Nanobody mutations against a DUF3047 protein

The target is a DUF3047 domain-containing protein from Gammaproteobacteria. The site spans several strands, their neighbouring loops and a small part of a helix, and mixes hydrophobic, polar and charged residues.

Target sequence: MLRWIIFLYSVAVCVNVQAATNVTLLSDNGIESWASKVFSGESIYSVEDYKGRLALKALSHHSASGLVLEKQIDLIATPYLNWSWLVEQTLSQLDEQSKAGDDFVARVYVVIDGGFMVWNTKSLNYVWSSNQDKGLVWNNAFAGSSVKMMSVRGQQSQQGLWYEEKRNVYQDLIETFGDKGSQKANRKAYQYIDMIAIMTDTDNSGKDAETYYGDIIFTEK

Starting nanobody (VHH) sequence: QVQLVESGGGLVQAGGSLRLSCAASGSIDDFYVIGWYRQAPGKQRELVAAIVLQIKDSYADSVKGRFTISRGNAKNTVYLQMNSLSVEDTAVYYCAALEPTDNPDSTEDEVDDYWGQGTQVTVSS

A model of the two together, with the target as the first chain:
Amino acid sequence: MLRWIIFLYSVAVCVNVQAATNVTLLSDNGIESWASKVFSGESIYSVEDYKGRLALKALSHHSASGLVLEKQIDLIATPYLNWSWLVEQTLSQLDEQSKAGDDFVARVYVVIDGGFMVWNTKSLNYVWSSNQDKGLVWNNAFAGSSVKMMSVRGQQSQQGLWYEEKRNVYQDLIETFGDKGSQKANRKAYQYIDMIAIMTDTDNSGKDAETYYGDIIFTEK
Amino acid sequence: QVQLVESGGGLVQAGGSLRLSCAASGSIDDFYVIGWYRQAPGKQRELVAAIVLQIKDSYADSVKGRFTISRGNAKNTVYLQMNSLSVEDTAVYYCAALEPTDNPDSTEDEVDDYWGQGTQVTVSS
Repeated sequence: MLRWIIFLYSVAVCVNVQAATNVTLLSDNGIESWASKVFSGESIYSVEDYKGRLALKALSHHSASGLVLEKQIDLIATPYLNWSWLVEQTLSQLDEQSKAGDDFVARVYVVIDGGFMVWNTKSLNYVWSSNQDKGLVWNNAFAGSSVKMMSVRGQQSQQGLWYEEKRNVYQDLIETFGDKGSQKANRKAYQYIDMIAIMTDTDNSGKDAETYYGDIIFTEK
Repeated sequence: QVQLVESGGGLVQAGGSLRLSCAASGSIDDFYVIGWYRQAPGKQRELVAAIVLQIKDSYADSVKGRFTISRGNAKNTVYLQMNSLSVEDTAVYYCAALEPTDNPDSTEDEVDDYWGQGTQVTVSS
């Protein structure tokens, strides 16, 4: 009597769960919880499918307004900011480092709240630069060293195409606002952001912009 | 030199409302922080409400939900709408514009600041 013994090996598949926070949740209308901030006339923000993805459409007609989310993100847990964007127009002949030329077809930015000491509030702006090379960093013309501008895309970038961006925000804050001299000091200064914002603005130049943003997601890796 | 001029203070009964105005000598968009502080007799000056980086409205816990800071249609004006006033809101209210110092020898707590003359708000019971 031949008994076939079948050994079933259970292979435990270790699923690597990566921490992720989708702050826009465009498929679930999550952007509707974001607050509108109007600086000069309203830009129009709406959700639609565009060139193969669900996107937040931003239309600016001589206007400056943004969408903001007050949400704390632990940049030690999820330091990587991921987003995509597509611009249909650029803003030619602007001095983007001046007050008069401070208009950007696209920006995603993060804010560190100064808390009780509101004058310690900082912002890092990841911008699509129409007139400069990518990879530049400068002080904002209105806010000085409290706001750092970084061109993630530049004048060589193509209109009408989706671009994927991934930035280590914790590291970018250290590099732009300064290394505090130790890991503990840097964590104290930069571990948390308190606001995420999107803005498409043309109010200083008096021009028009049409921009599309994909979901904004913070990840571990 | 930045100039800030407050108006709209006065006497009001508890439960009432007031609206304070601050007129700046230039655009409020040129300021990193613009807003309102107050000082009651025998107390330290405290933050009431501020617009920070032109995008963040900050409020003291004691006024949150009752007071609203806002911009005027003119780019040189900031308002404080004060509702549901109580005797504890009695103070001199100051418009303030603040910016961090650029001096590399300064501490993180140092700011360049500009203040109005103040406007008295008195809440009667």

All structures and binding effects here are computed predictions, and none has been measured. Residues are numbered sequentially along each chain, not by an antibody scheme.

1. How do Y32F and V33A, together in CDR1, affect the predicted favourability of binding? It is about the same, so the start remains the running best. Binder Y32 hydrogen-bonds to the backbone of target W119 and T121. Phenylalanine lacks the hydroxyl for this, but rests against both residues and target V118, which the shortened A33 no longer steadily reaches. The lost contacts may be dispensable, or the mutations may offset each other.

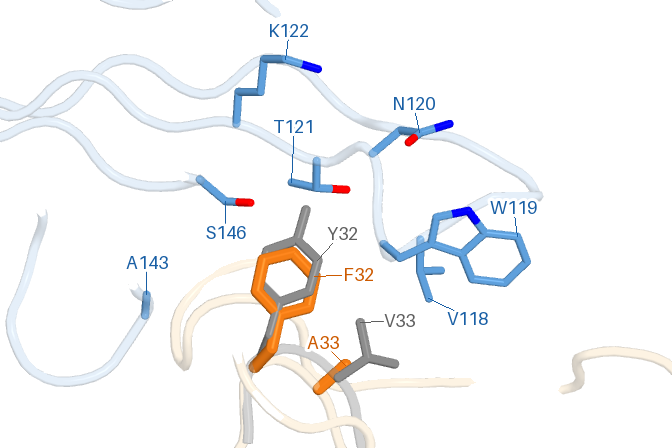
Y32F and V33A, with old side chains in gray, new ones in orange, and target residues including V118, W119 and T121 in blue. These views use one predicted model apiece and draw its polar contacts as dashes; the text counts only contacts that most of the models share.

2. Is the Y32L variant predicted to bind worse than the running best? No, it is better, and Y32L is carried forward. Leucine gives up tyrosine's hydrogen bonds and lies against target A143, while binder framework residue R71 leaves target F39. The contacts do not readily explain the gain, though a smaller aliphatic side chain may fit more easily between these target loops.

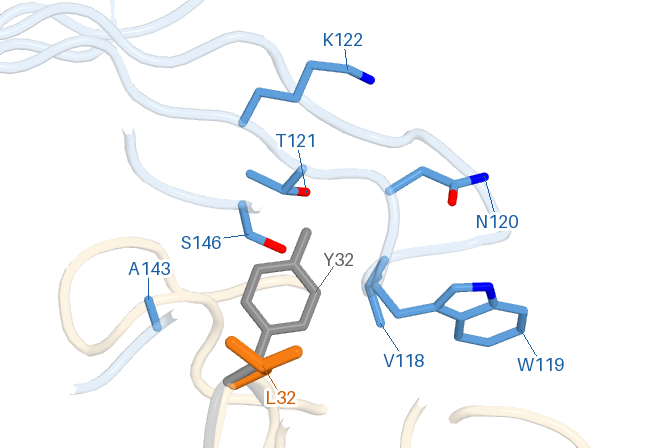
Y32L beside target W119, T121, A143 and S146.

3. Consider V52L in CDR2. Does it raise, lower or preserve modelled binding? It lowers it sharply, and valine stays. Either side chain touches target V118 and T121, but with leucine the nanobody shifts, and its L53 trades target T121, K122 and V147 for F142. There seems to be little room for a longer side chain here.

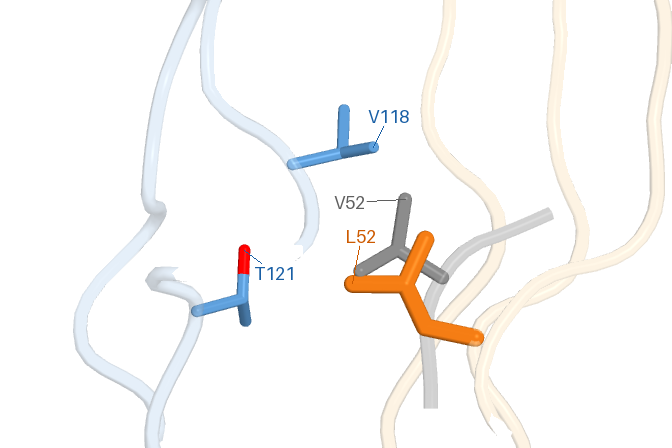
V52L with target V118 and T121.

4. With L32R in CDR1 and S58R in CDR2, is the binder expected to become less sticky? No, it is about equally sticky, and neither mutation is kept. Binder R32 still touches target A143, adding hydrogen bonds to its backbone and to target S146. Where binder S58 only grazed target V118, arginine packs against it, forms a salt bridge with target D113 and bonds to the target G115 backbone. The cost of desolvating and ordering long charged side chains may cancel these gains.

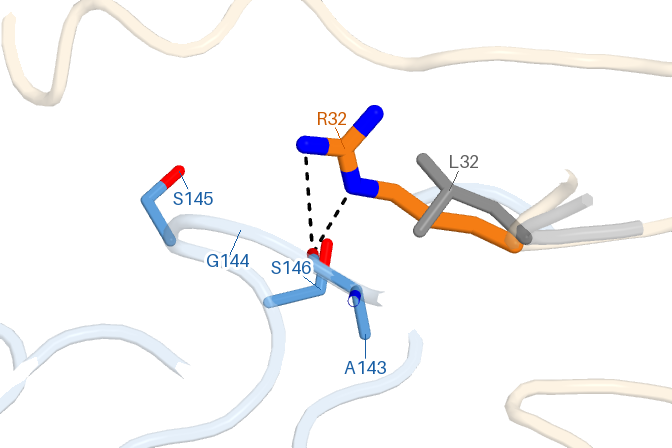
L32R near target A143, G144, S145 and S146.

5. What does P100L in CDR3 do to the computed favourability of binding? It goes down, so proline is retained. Binder P100 sits against target A143, whereas leucine merely brushes target F142, A143 and G144. New hydrogen bonds from binder D109 to target S145 do not make up the difference. Proline's rigid ring may help hold CDR3 in shape.

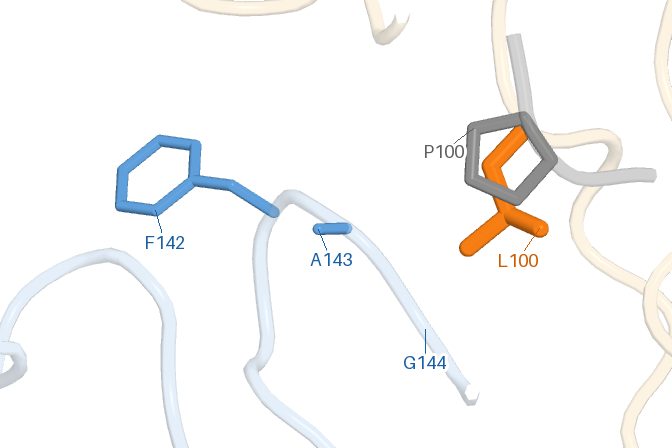
P100L alongside target F142, A143 and G144.

6. Is the variant with V33L and L53D a poorer predicted binder than the running best? Yes, far poorer, and it is set aside. Beforehand, binder V33 contacts target V118 and W119, and binder L53 contacts target T121, K122 and V147. The variant cannot be placed reliably on the target, so its contacts are unknown. Burying aspartate's charge or crowding position 33 could each be responsible.

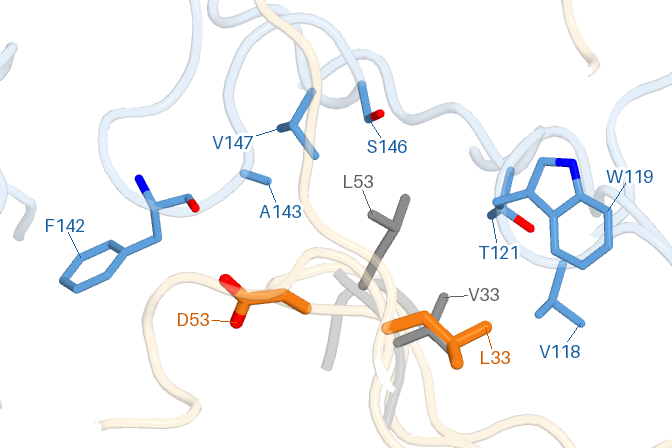
V33L and L53D with target V118, W119, T121 and V147.

7. Take S106L in CDR3. Is predicted binding raised, lowered or preserved? It is raised, and S106L joins Y32L in the running best. Serine has no lasting target contact, but leucine lies on target W119 while its backbone hydrogen-bonds to target W119 and N120. Binder T101, N103 and P104 also engage target S145, although binder K75 loses a salt bridge to target D203. A hydrophobic anchor on the tryptophan plausibly settles this whole stretch of loop.

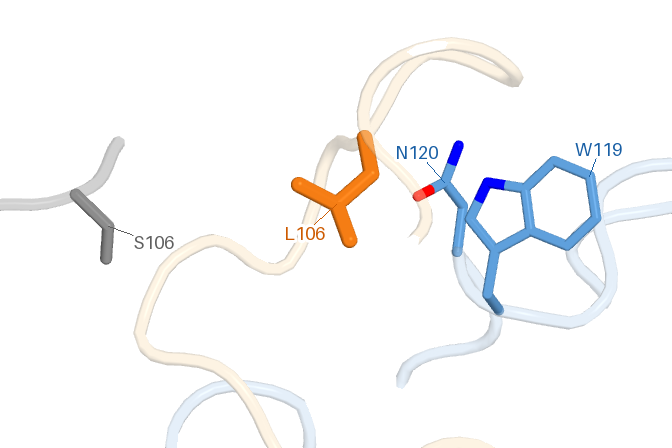
S106L by target W119 and N120, with the old binder laid onto the new pose.

8. With D105R, does the modelled binder become less sticky toward the target? Yes, less sticky, so aspartate stays. In CDR3, D105 forms salt bridges with target K122 and K180. Arginine finds no steady partner, probably because those lysines repel its positive charge. Nearby, binder N103 and P104 lose contacts with target S145, and binder L106 loses its hydrogen bond to target W119.

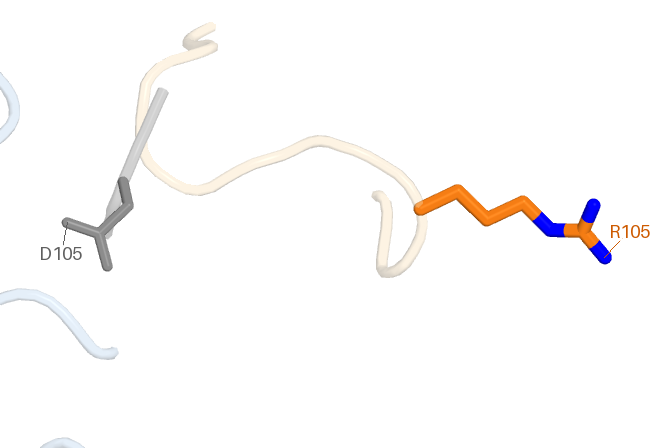
D105R, with the old binder laid onto the new pose and no target residue near enough to draw.

9. How is the predicted favourability of binding affected by L32H? It falls, and leucine remains. Binder L32 by now rests on target W119. Histidine keeps that contact and hydrogen-bonds to target S146 and the backbone of W119 and T121. Binder K75 regains its salt bridge, while binder V33 loses target W119. Tyrosine makes the same backbone bonds and also trails leucine, suggesting that they do not repay the cost of fitting a polar ring here.

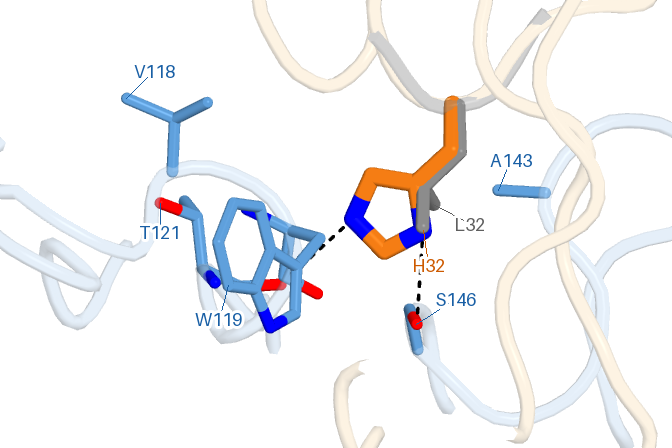
L32H among target W119, T121 and S146.

10. Is the variant with L53F in CDR2 and V111Y in CDR3 expected to bind worse than the running best? Yes, much worse, and both mutations are dropped. Binder F53 leaves leucine's place against target T121, K122, S123 and V147 for target F142. Binder position 111 touches target W119 either way. The nanobody moves, and its V33, V52 and I55 shed contacts even as others form. Aromatic bulk may be the cause, but neither mutation is tested alone.

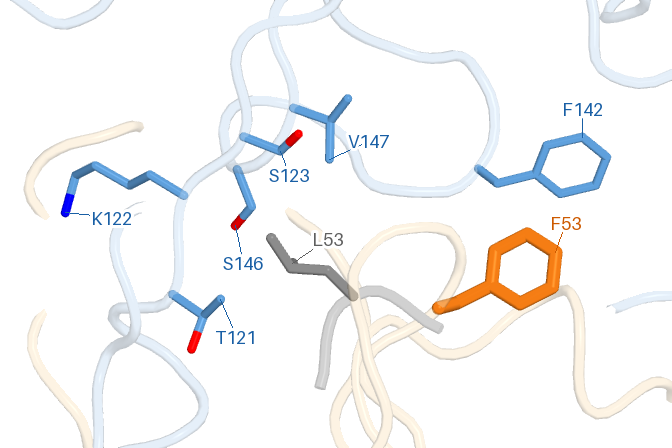
L53F with target T121, K122, S123, F142 and V147.

11. Consider K56Y in CDR2. Does it raise, lower or preserve computed binding? It lowers it greatly, so lysine is kept. Binder K56 forms salt bridges with target E70 and D113. Tyrosine packs among target V111, D113, T121 and M195 and hydrogen-bonds to D113 and T121, but binder V33, V52 and I55 lose contacts. A neutral ring apparently cannot replace a positive charge beside these acidic residues.

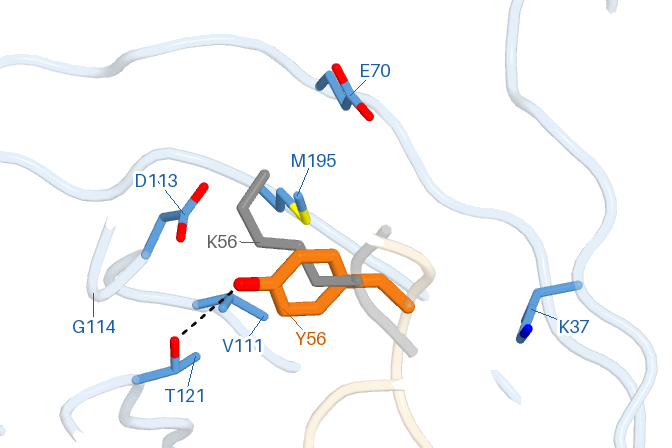
K56Y among target E70, V111, D113, T121 and M195.

12. Does D105Y leave the binder less sticky in the prediction? Yes, far less sticky, and the running best is unchanged. Tyrosine only skims target K180, and aspartate's salt bridges to target K122 and K180 vanish. Binder N103 and L106 lose backbone hydrogen bonds, while binder P100 and D102 pick up target F142 and N139. Since a neutral replacement also does poorly, the negative charge itself probably matters.

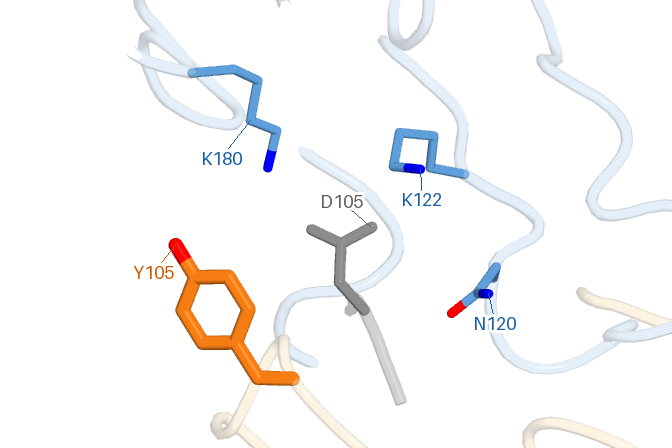
D105Y near target N120, K122 and K180.

13. How does T107S in CDR3 affect the modelled favourability of binding? It is essentially unaffected, and threonine stays. Both side chains make only glancing contact with target W119, so threonine's extra methyl group seems to contribute little.

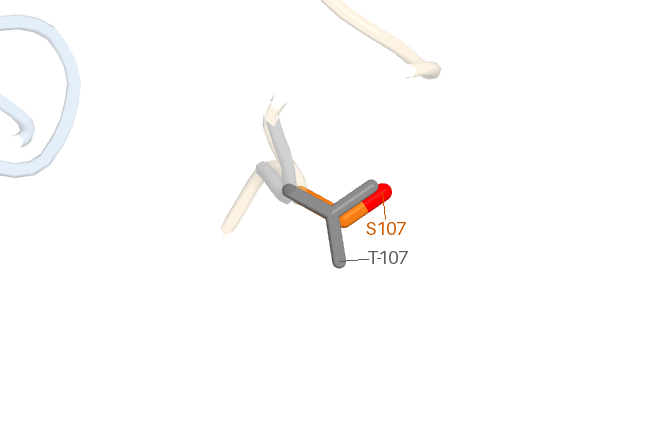
T107S, with no target residue close enough to be shown.

14. Is the variant with V52S and L106A predicted to be a weaker binder than the running best? Yes, far weaker, and it is not kept. Binder S52 loses valine's packing against target V118 and T121 and just grazes target K37. Binder A106 loses leucine's hold on target W119 and N120. The pose changes, pulling binder L53 off target T121, K122 and V147. Lost hydrophobic surface is a likely cause, though each mutation's share is unknown.

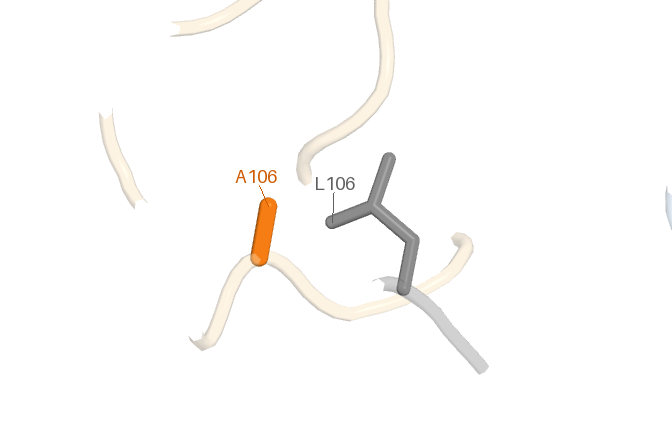
L106A, with the old binder overlaid on the new pose and no target residue within drawing range.

15. Consider L53N in CDR2 with D113F in the binder's CDR3. Do they raise, lower or preserve predicted binding? They raise it, and both are carried forward. Binder N53 keeps leucine's contact with target V147 and exchanges its other packing for a hydrogen bond to the target T121 backbone. Binder D113 has no stable target contact, whereas F113 reaches target W119. Binder Q54 also gains target F142, and binder I55 loses target M195. The benefit could come from the hydrogen bond, the aromatic packing or both.

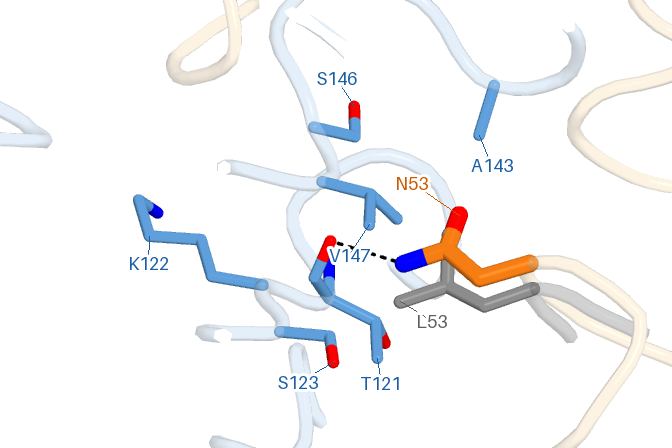
L53N beside target T121, K122, S123 and V147.

16. With D105Q and L106T, is the binder expected to become less sticky? Yes, less sticky, so neither mutation is adopted. Neutral glutamine loses the salt bridges to target K122 and K180, and threonine loses the backbone hydrogen bonds to target W119 and N120. Neither holds a steady contact, and neighbouring binder P104 loosens too. This fits the earlier rounds at both positions without showing which matters more.

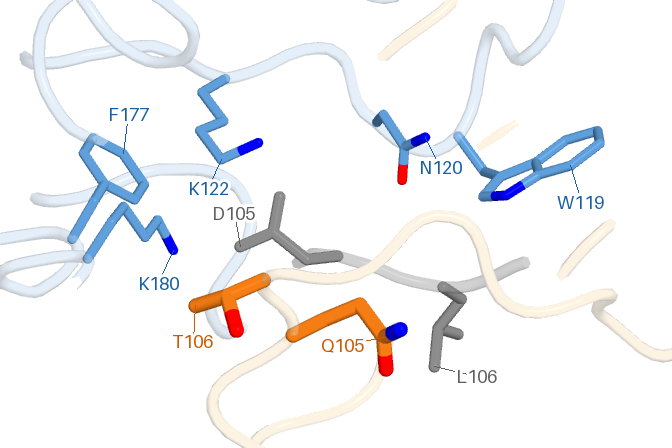
D105Q and L106T with target W119, N120, K122, F177 and K180.

17. How is the computed favourability of binding affected by I55V in CDR2? It is about unchanged, and isoleucine remains. Binder I55 lies against target K37, F39, V68 and Y109, while the shorter valine meets target V111, T121 and S123 instead. One patch of packing appears to substitute for the other.

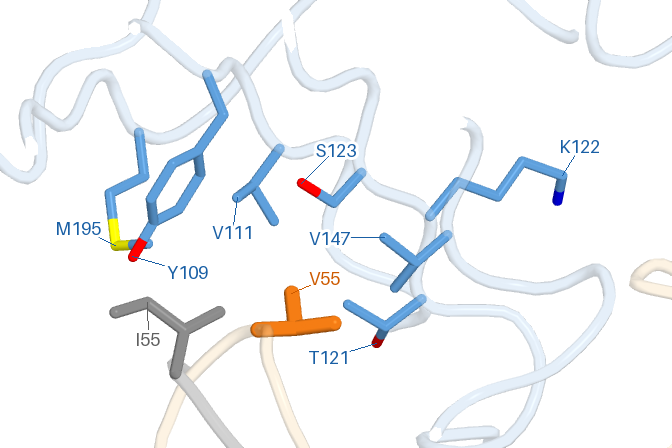
I55V with target Y109, V111, T121 and S123.

The best design overall carries Y32L, L53N, S106L and D113F. It is predicted to bind far better than the start, and its interface is modelled with confidence.

Final sequence: QVQLVESGGGLVQAGGSLRLSCAASGSIDDFLVIGWYRQAPGKQRELVAAIVNQIKDSYADSVKGRFTISRGNAKNTVYLQMNSLSVEDTAVYYCAALEPTDNPDLTEDEVDFYWGQGTQVTVSS

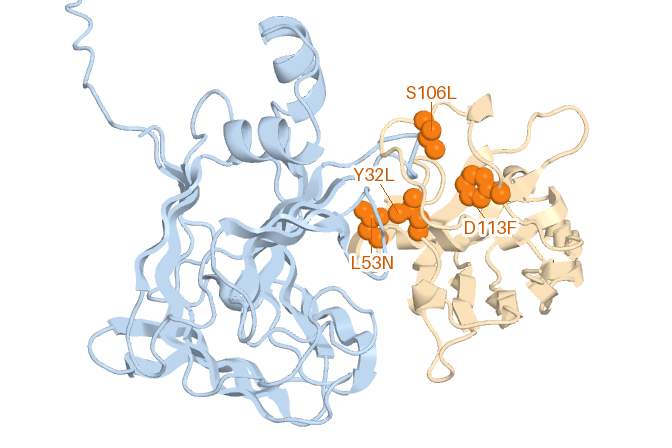
The whole final complex, with the target in pale blue, the binder in pale orange and side chains that differ from the start as orange spheres.

What does this target want from a binder? The predictions favour hydrophobic side chains around target V118 and W119, supplied by binder L32, V33, V52, L98, V111 and F113. Leucine is preferred to tyrosine or histidine at binder position 32, and to serine at 106, where the CDR3 backbone bonds to the target. Position 52 suits a compact valine, 100 suits proline, and 55 accepts isoleucine or valine. Leucine and asparagine both appear compatible with position 53, though asparagine is seen only alongside F113.

The predictions also favour matched charges, with a positive binder K56 facing target E70 and D113, and a negative binder D105 facing target K122 and K180. They argue against removing either charge, lengthening position 52, or shrinking 52 and 106 together. Aspartate and phenylalanine at 53 are suspect too, though only from paired mutations. Extra hydrogen bonds or salt bridges, as seen at binder positions 32 and 58, do not by themselves ensure better predicted binding.